Scientist: The target is a type II toxin-antitoxin system RelE/ParE family toxin from Treponema: MDFSVSISNQAEEDLADIYSFILNEYKSQINAYAVLGRLYTEINNLSFMADGYHLYPNEPWYSRGLRYFSINDYSIFYIIKDVEDRKEARVTHVTNGKRDLDRFLSDMKID

The starting antibody Fv is: VH: QVQLVQSGAEVKKPGSSVKVSCKASGGNIDDYYSSWVRQAPGQGLEWMGGIIFSDGGTNYAQKFQGRVTITADESSAYMELSSLRSEDTAVYYCATHLTSEFGIGFDYWGQGTLVTVSS VL: DIQMTQSPSTLSASVGDRVTITCRASQNIFNALAWYQQKPGKAPNLLIYKASTLHTGVPSRFSGSGSGTEFTLTISSLQPDDLATYYCQQLLQGFTFGQGTKVEVK

Colleague: All structures here are computed, and every outcome rests on a prediction for the interface, not a measurement.

Scientist: Numbering sequentially along each antibody chain, heavy (HC) and light (LC), what does LC L92V do?

Colleague: It scores below the starting design, our reference. The leucine in CDR-L3 lies against target Y40, whereas the valine mutant has no reliable modelled pose. Valine is one carbon shorter and may not reach the ring as well.

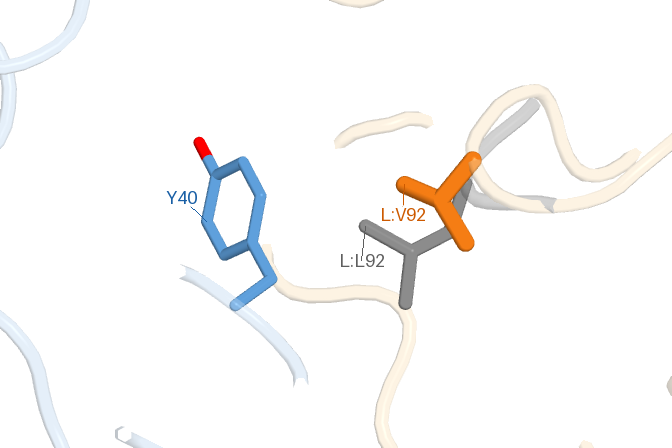
LC L92V, overlaid on the reference pose near target Y40, with the old side chain gray, the new one orange and target residues blue. Dashes in these pictures mark polar contacts in a single prediction; the description keeps to bonds found in a majority of the models.

Scientist: What about HC Y33V+I52F+G103W?

Colleague: Predicted affinity is about unchanged. HC 33 makes no lasting contact either way. In CDR-H2, F52 keeps the isoleucine's contacts with target Q29 and I30 and adds target Y33. In CDR-H3, W103 gives up the glycine's backbone hydrogen bond to target Y33 and rests on Y40. New hydrogen bonds form elsewhere, so gains and losses may cancel.

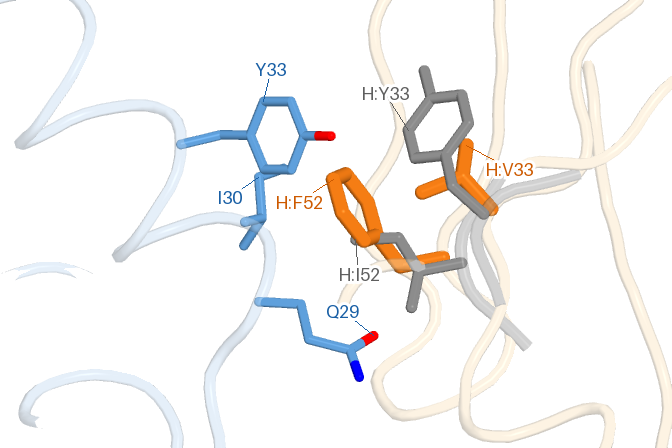
HC I52F and Y33V with target Q29, I30 and Y33.

Scientist: And HC Y33R alone?

Colleague: It ties with the reference in the prediction. Arginine reaches from CDR-H1 to hydrogen-bond with target Q29, where tyrosine had no stable contact. Such a bond may barely repay the cost of displacing water and fixing a flexible side chain.

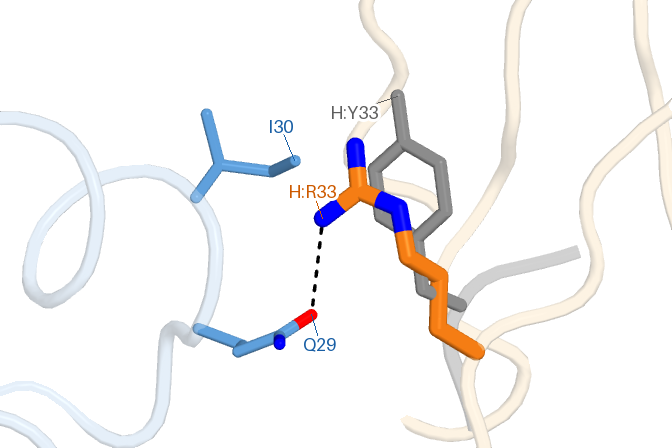
HC Y33R with target Q29 and I30.

Scientist: How does HC E101N+F102L with LC N28S fare?

Colleague: It comes out far behind in the prediction, with no dependable pose. In the reference, HC E101 only grazes target Y19, but HC F102 sits among target Y19, Y33, L36 and Y40, and LC N28 hydrogen-bonds to target V5 and N44. Losing the ring or shortening the asparagine could be costly, though this mutant cannot separate them.

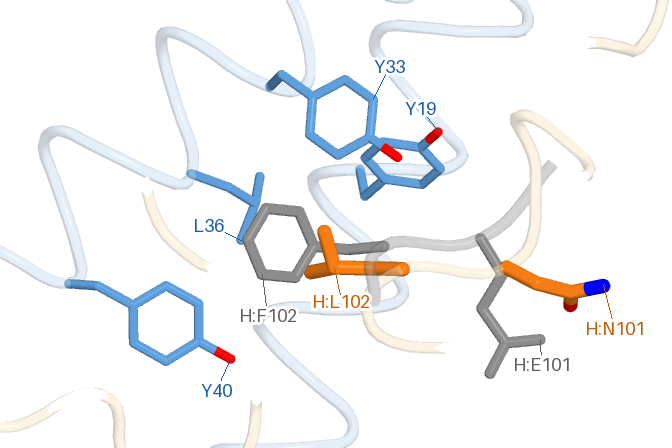
HC F102L and E101N with target Y19, Y33, L36 and Y40.

Scientist: What happens with HC S100L?

Colleague: The predicted effect is neutral. Serine and leucine alike only brush target Y19 and L23, so the added hydrophobic bulk apparently finds little to bury itself against.

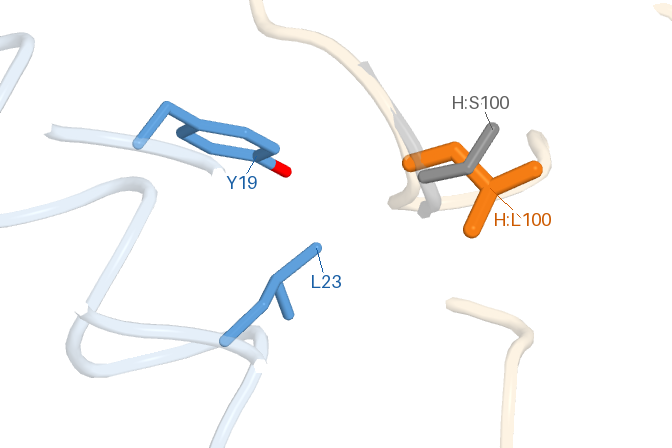
HC S100L with target Y19 and L23.

Scientist: And LC L92G?

Colleague: Predicted affinity decreases sharply, and the model settles on no convincing pose. Glycine removes the side chain that covered target Y40 and may also loosen the loop. With valine's milder loss, this suggests that nonpolar bulk matters here.

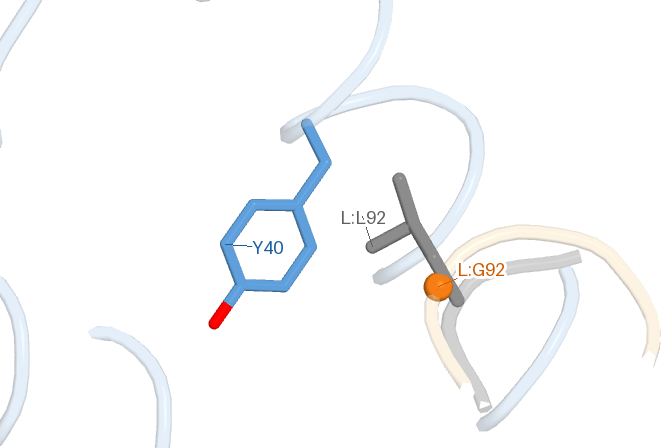
LC L92G with target Y40.

Scientist: What does HC G103A do?

Colleague: It scores above the reference and takes its place. The contacts don't explain why: glycine's backbone hydrogen-bonds to target Y33, while alanine only skims that residue. Possibly the methyl group steadies CDR-H3 beside HC F102, since alanine allows fewer backbone conformations.

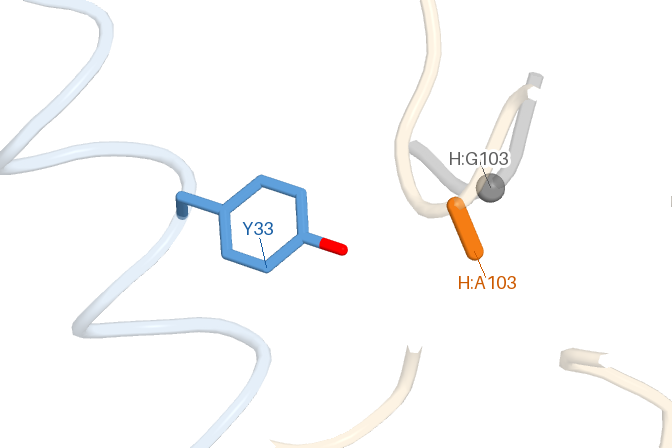
HC G103A with target Y33.

Scientist: Building on that, what about HC D55L+T99F with LC N28G?

Colleague: That mutant is much less likely to bind, by the model. HC L55 leans on target K27, which aspartate hardly touched. HC F99 keeps the threonine's backbone bond to target Y19 and contact with Q29, adding L23. But LC G28 retains only a backbone bond to target N44, losing the asparagine's side-chain contacts there and its bond to V5.

HC Y33, N59 and H97 gain contacts around target Q29 and I30, while HC I52 leaves I30 and LC L91 loses its backbone bond to target Y33. Losing the asparagine is a plausible cause, but so is a shift forced by the bulkier residues.

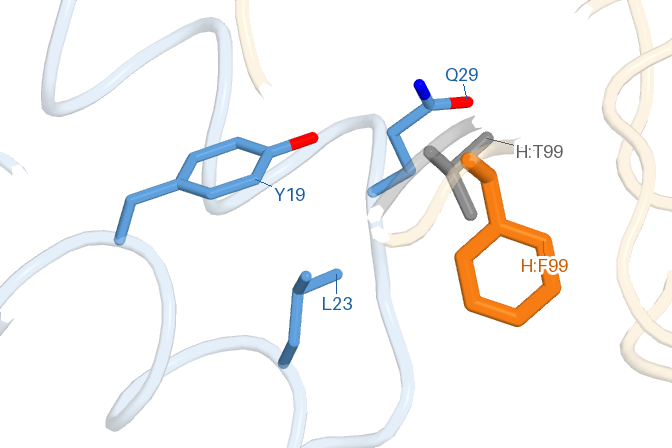
HC T99F with target Y19, L23 and Q29.

Scientist: What about a charge, LC L92D?

Colleague: The predicted effect is strongly negative, and no trustworthy pose emerges. Aspartate branches like leucine but puts a carboxylate where a hydrophobic group met target Y40. Burying that charge is probably expensive.

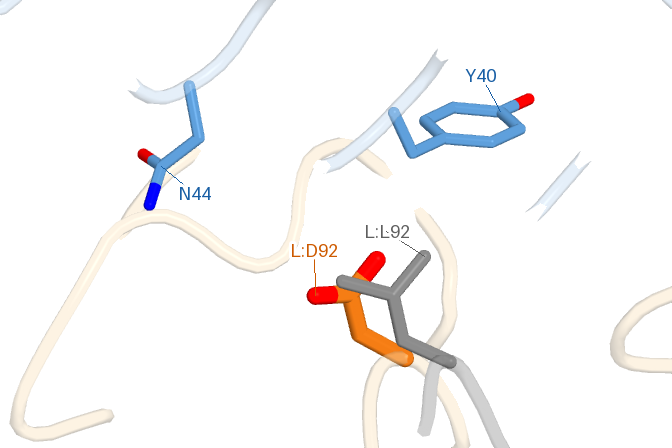
LC L92D with target Y40 and N44.

Scientist: Does HC Y32L change anything?

Colleague: It scores about level with the reference. Neither residue at this CDR-H1 position holds a contact with the target, which probably explains the indifference.

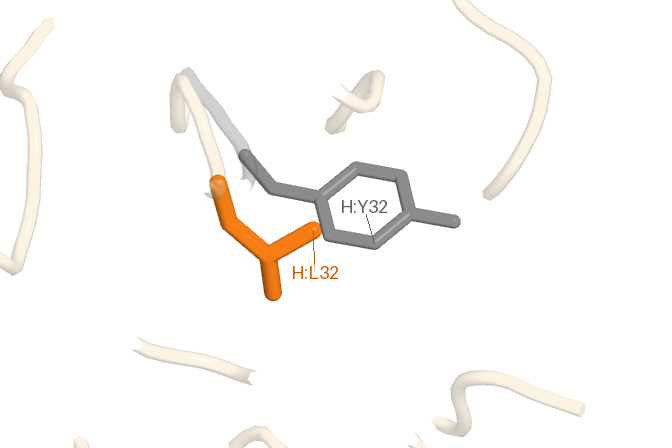
HC Y32L, with no target residue near enough to draw.

Scientist: And LC L92I?

Colleague: Predicted affinity holds about steady, so the reference keeps leucine. Isoleucine still lies against target Y40, although LC N28 loses its backbone bond to target N44. Isoleucine shares valine's branching near the backbone, so valine's trouble was probably its size. The position seems to need a hydrophobic side chain as large as leucine.

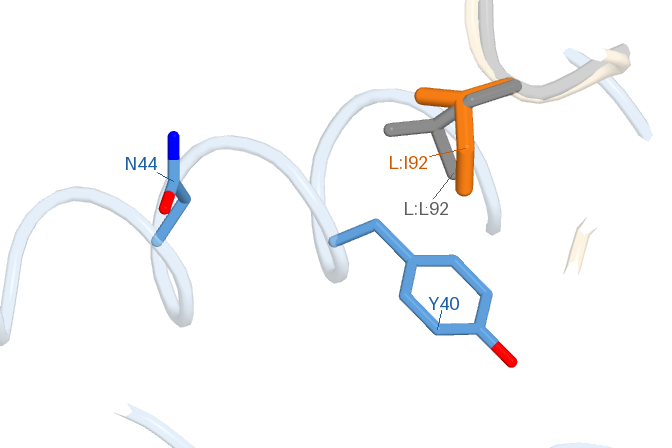
LC L92I with target Y40 and N44.

Scientist: How about HC F102Q with LC N28L+L91I?

Colleague: It scores far below the reference and has no credible pose. A polar amide replaces the HC F102 ring in the target's aromatic cluster, and LC L28 lacks the amide that bonded to target V5 and N44. LC I91 might also disturb the backbone bond that leucine made to target Y33. Again HC 102 and LC 28 change together, so the blame cannot be assigned.

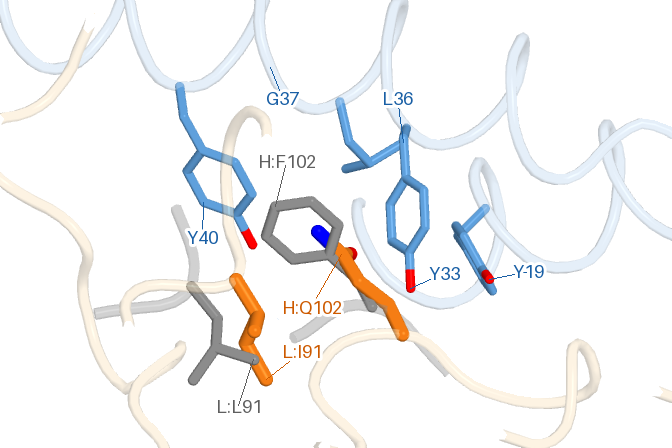
HC F102Q and LC L91I with target Y19, Y33, L36, G37 and Y40.

Scientist: What comes of HC D31G+G57N with LC F30Y?

Colleague: It comes out behind in the prediction. HC G31 grazes target Q29, where aspartate had no regular contact, and HC N57 rests on target I30, which glycine only brushed. In CDR-L1, Y30 keeps the phenylalanine's contacts with target I7, Y40, I43 and N44 but loses V5. It gains hydrogen bonds to target N44 as LC N28 loses one. The hydroxyl may compete with that asparagine, though the HC replacements could also be responsible.

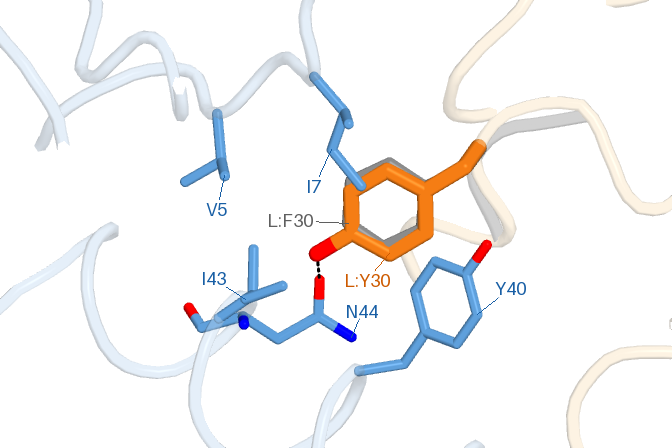
LC F30Y with target V5, I7, Y40, I43 and N44.

Scientist: And HC D31M?

Colleague: By the model, it is about as likely to bind as the reference. Neither aspartate nor methionine engages the target consistently, so this charge seems dispensable.

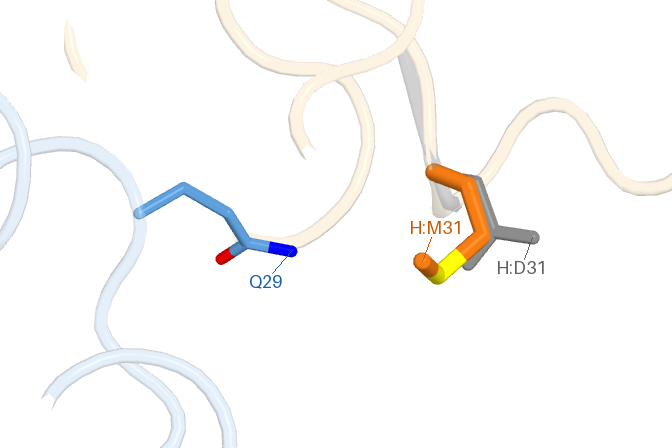
HC D31M with target Q29.

Scientist: What does HC I52V do?

Colleague: Predicted affinity increases, and this mutant becomes the reference, keeping HC A103. Valine touches target Q29 and I30 just as isoleucine did, so the contacts give no explanation. A smaller side chain may let CDR-H2 settle more comfortably.

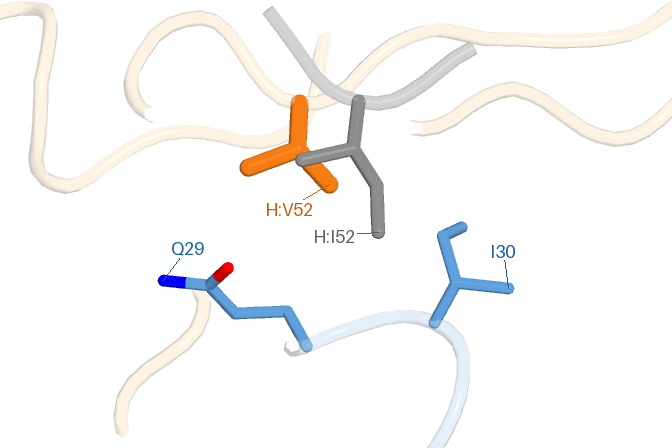
HC I52V with target Q29 and I30.

Scientist: From there, what about HC V52E+D55N+T99V?

Colleague: It comes out ahead in the prediction, and all three replacements carry forward. Where valine rested on target Q29 and I30, E52 hydrogen-bonds to their backbone and lies against S28 and Q29. These two residues lie at the start of a helix, where free backbone NH groups suit a carboxylate. N55 bonds to the backbone of target K27, which aspartate only grazed. V99 keeps the threonine's backbone bond to target Y19 and its contact with Q29.

HC Y33, N59 and H97 also gain contacts with target Q29 and I30, but they did so in the mutant containing HC T99F too. The new backbone bonds are therefore a likelier explanation, although no replacement is isolated.

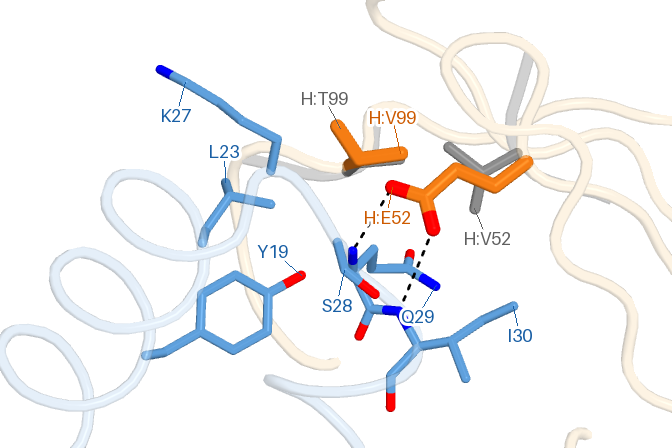
HC V52E and T99V with target Y19, L23, K27, S28, Q29 and I30.

Scientist: And LC F30V?

Colleague: The predicted effect is negative, and large. Phenylalanine spans target I7, Y40, I43 and N44, while valine reaches only Y40. LC N28 also loses its backbone bond to target N44, and HC E52 its bond to I30. The ring apparently helps seat the whole antibody.

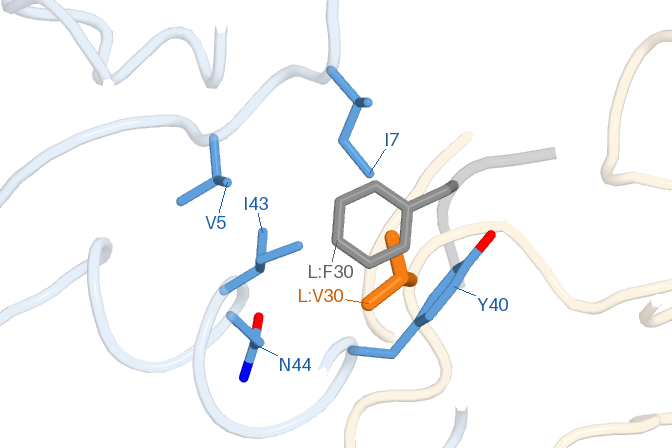
LC F30V with target V5, I7, Y40, I43 and N44.

Scientist: Which design is best overall?

Colleague: The one with HC I52E+D55N+T99V+G103A and the original LC. It scores far above the start, though its predicted interface is only moderately confident. Its sequence is: VH: QVQLVQSGAEVKKPGSSVKVSCKASGGNIDDYYSSWVRQAPGQGLEWMGGIEFSNGGTNYAQKFQGRVTITADESSAYMELSSLRSEDTAVYYCATHLVSEFAIGFDYWGQGTLVTVSS VL: DIQMTQSPSTLSASVGDRVTITCRASQNIFNALAWYQQKPGKAPNLLIYKASTLHTGVPSRFSGSGSGTEFTLTISSLQPDDLATYYCQQLLQGFTFGQGTKVEVK

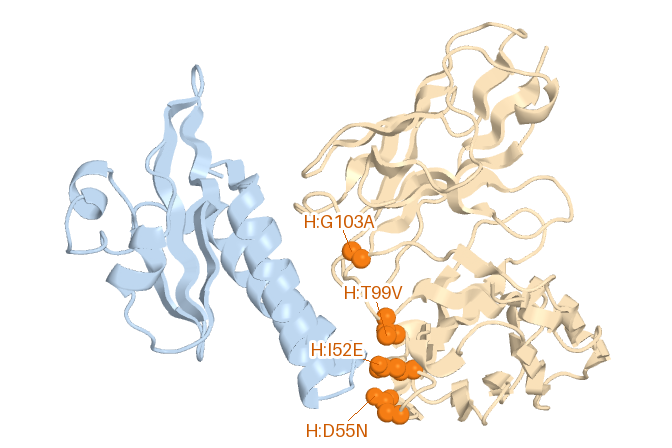
The whole final complex, with the target pale blue, the binder pale orange and side chains that differ from the start as orange spheres.

Scientist: So what does this target want from a binder?

Colleague: The predictions favor hydrophobic coverage around target Y40: a large ring at LC 30, as in phenylalanine, and leucine or isoleucine at LC 92. They also support keeping HC F102 among target Y19, Y33, L36 and Y40, and LC N28 bonded to target V5 and N44, though those two change only in combinations. LC Q93 adds a hydrogen bond to target T41, untested by replacement.

Around target K27 to I30, they favor polar groups that meet the backbone, HC E52 and N55, as a set with HC V99. Alanine is preferred to glycine at HC 103, and in the final model its backbone bonds to target Y33. Single replacements at HC 31, 32, 33 and 100 make little predicted difference. Avoid shrinking LC 30, avoid a small or negatively charged residue at LC 92, and don't assume that extra contacts mean higher predicted affinity.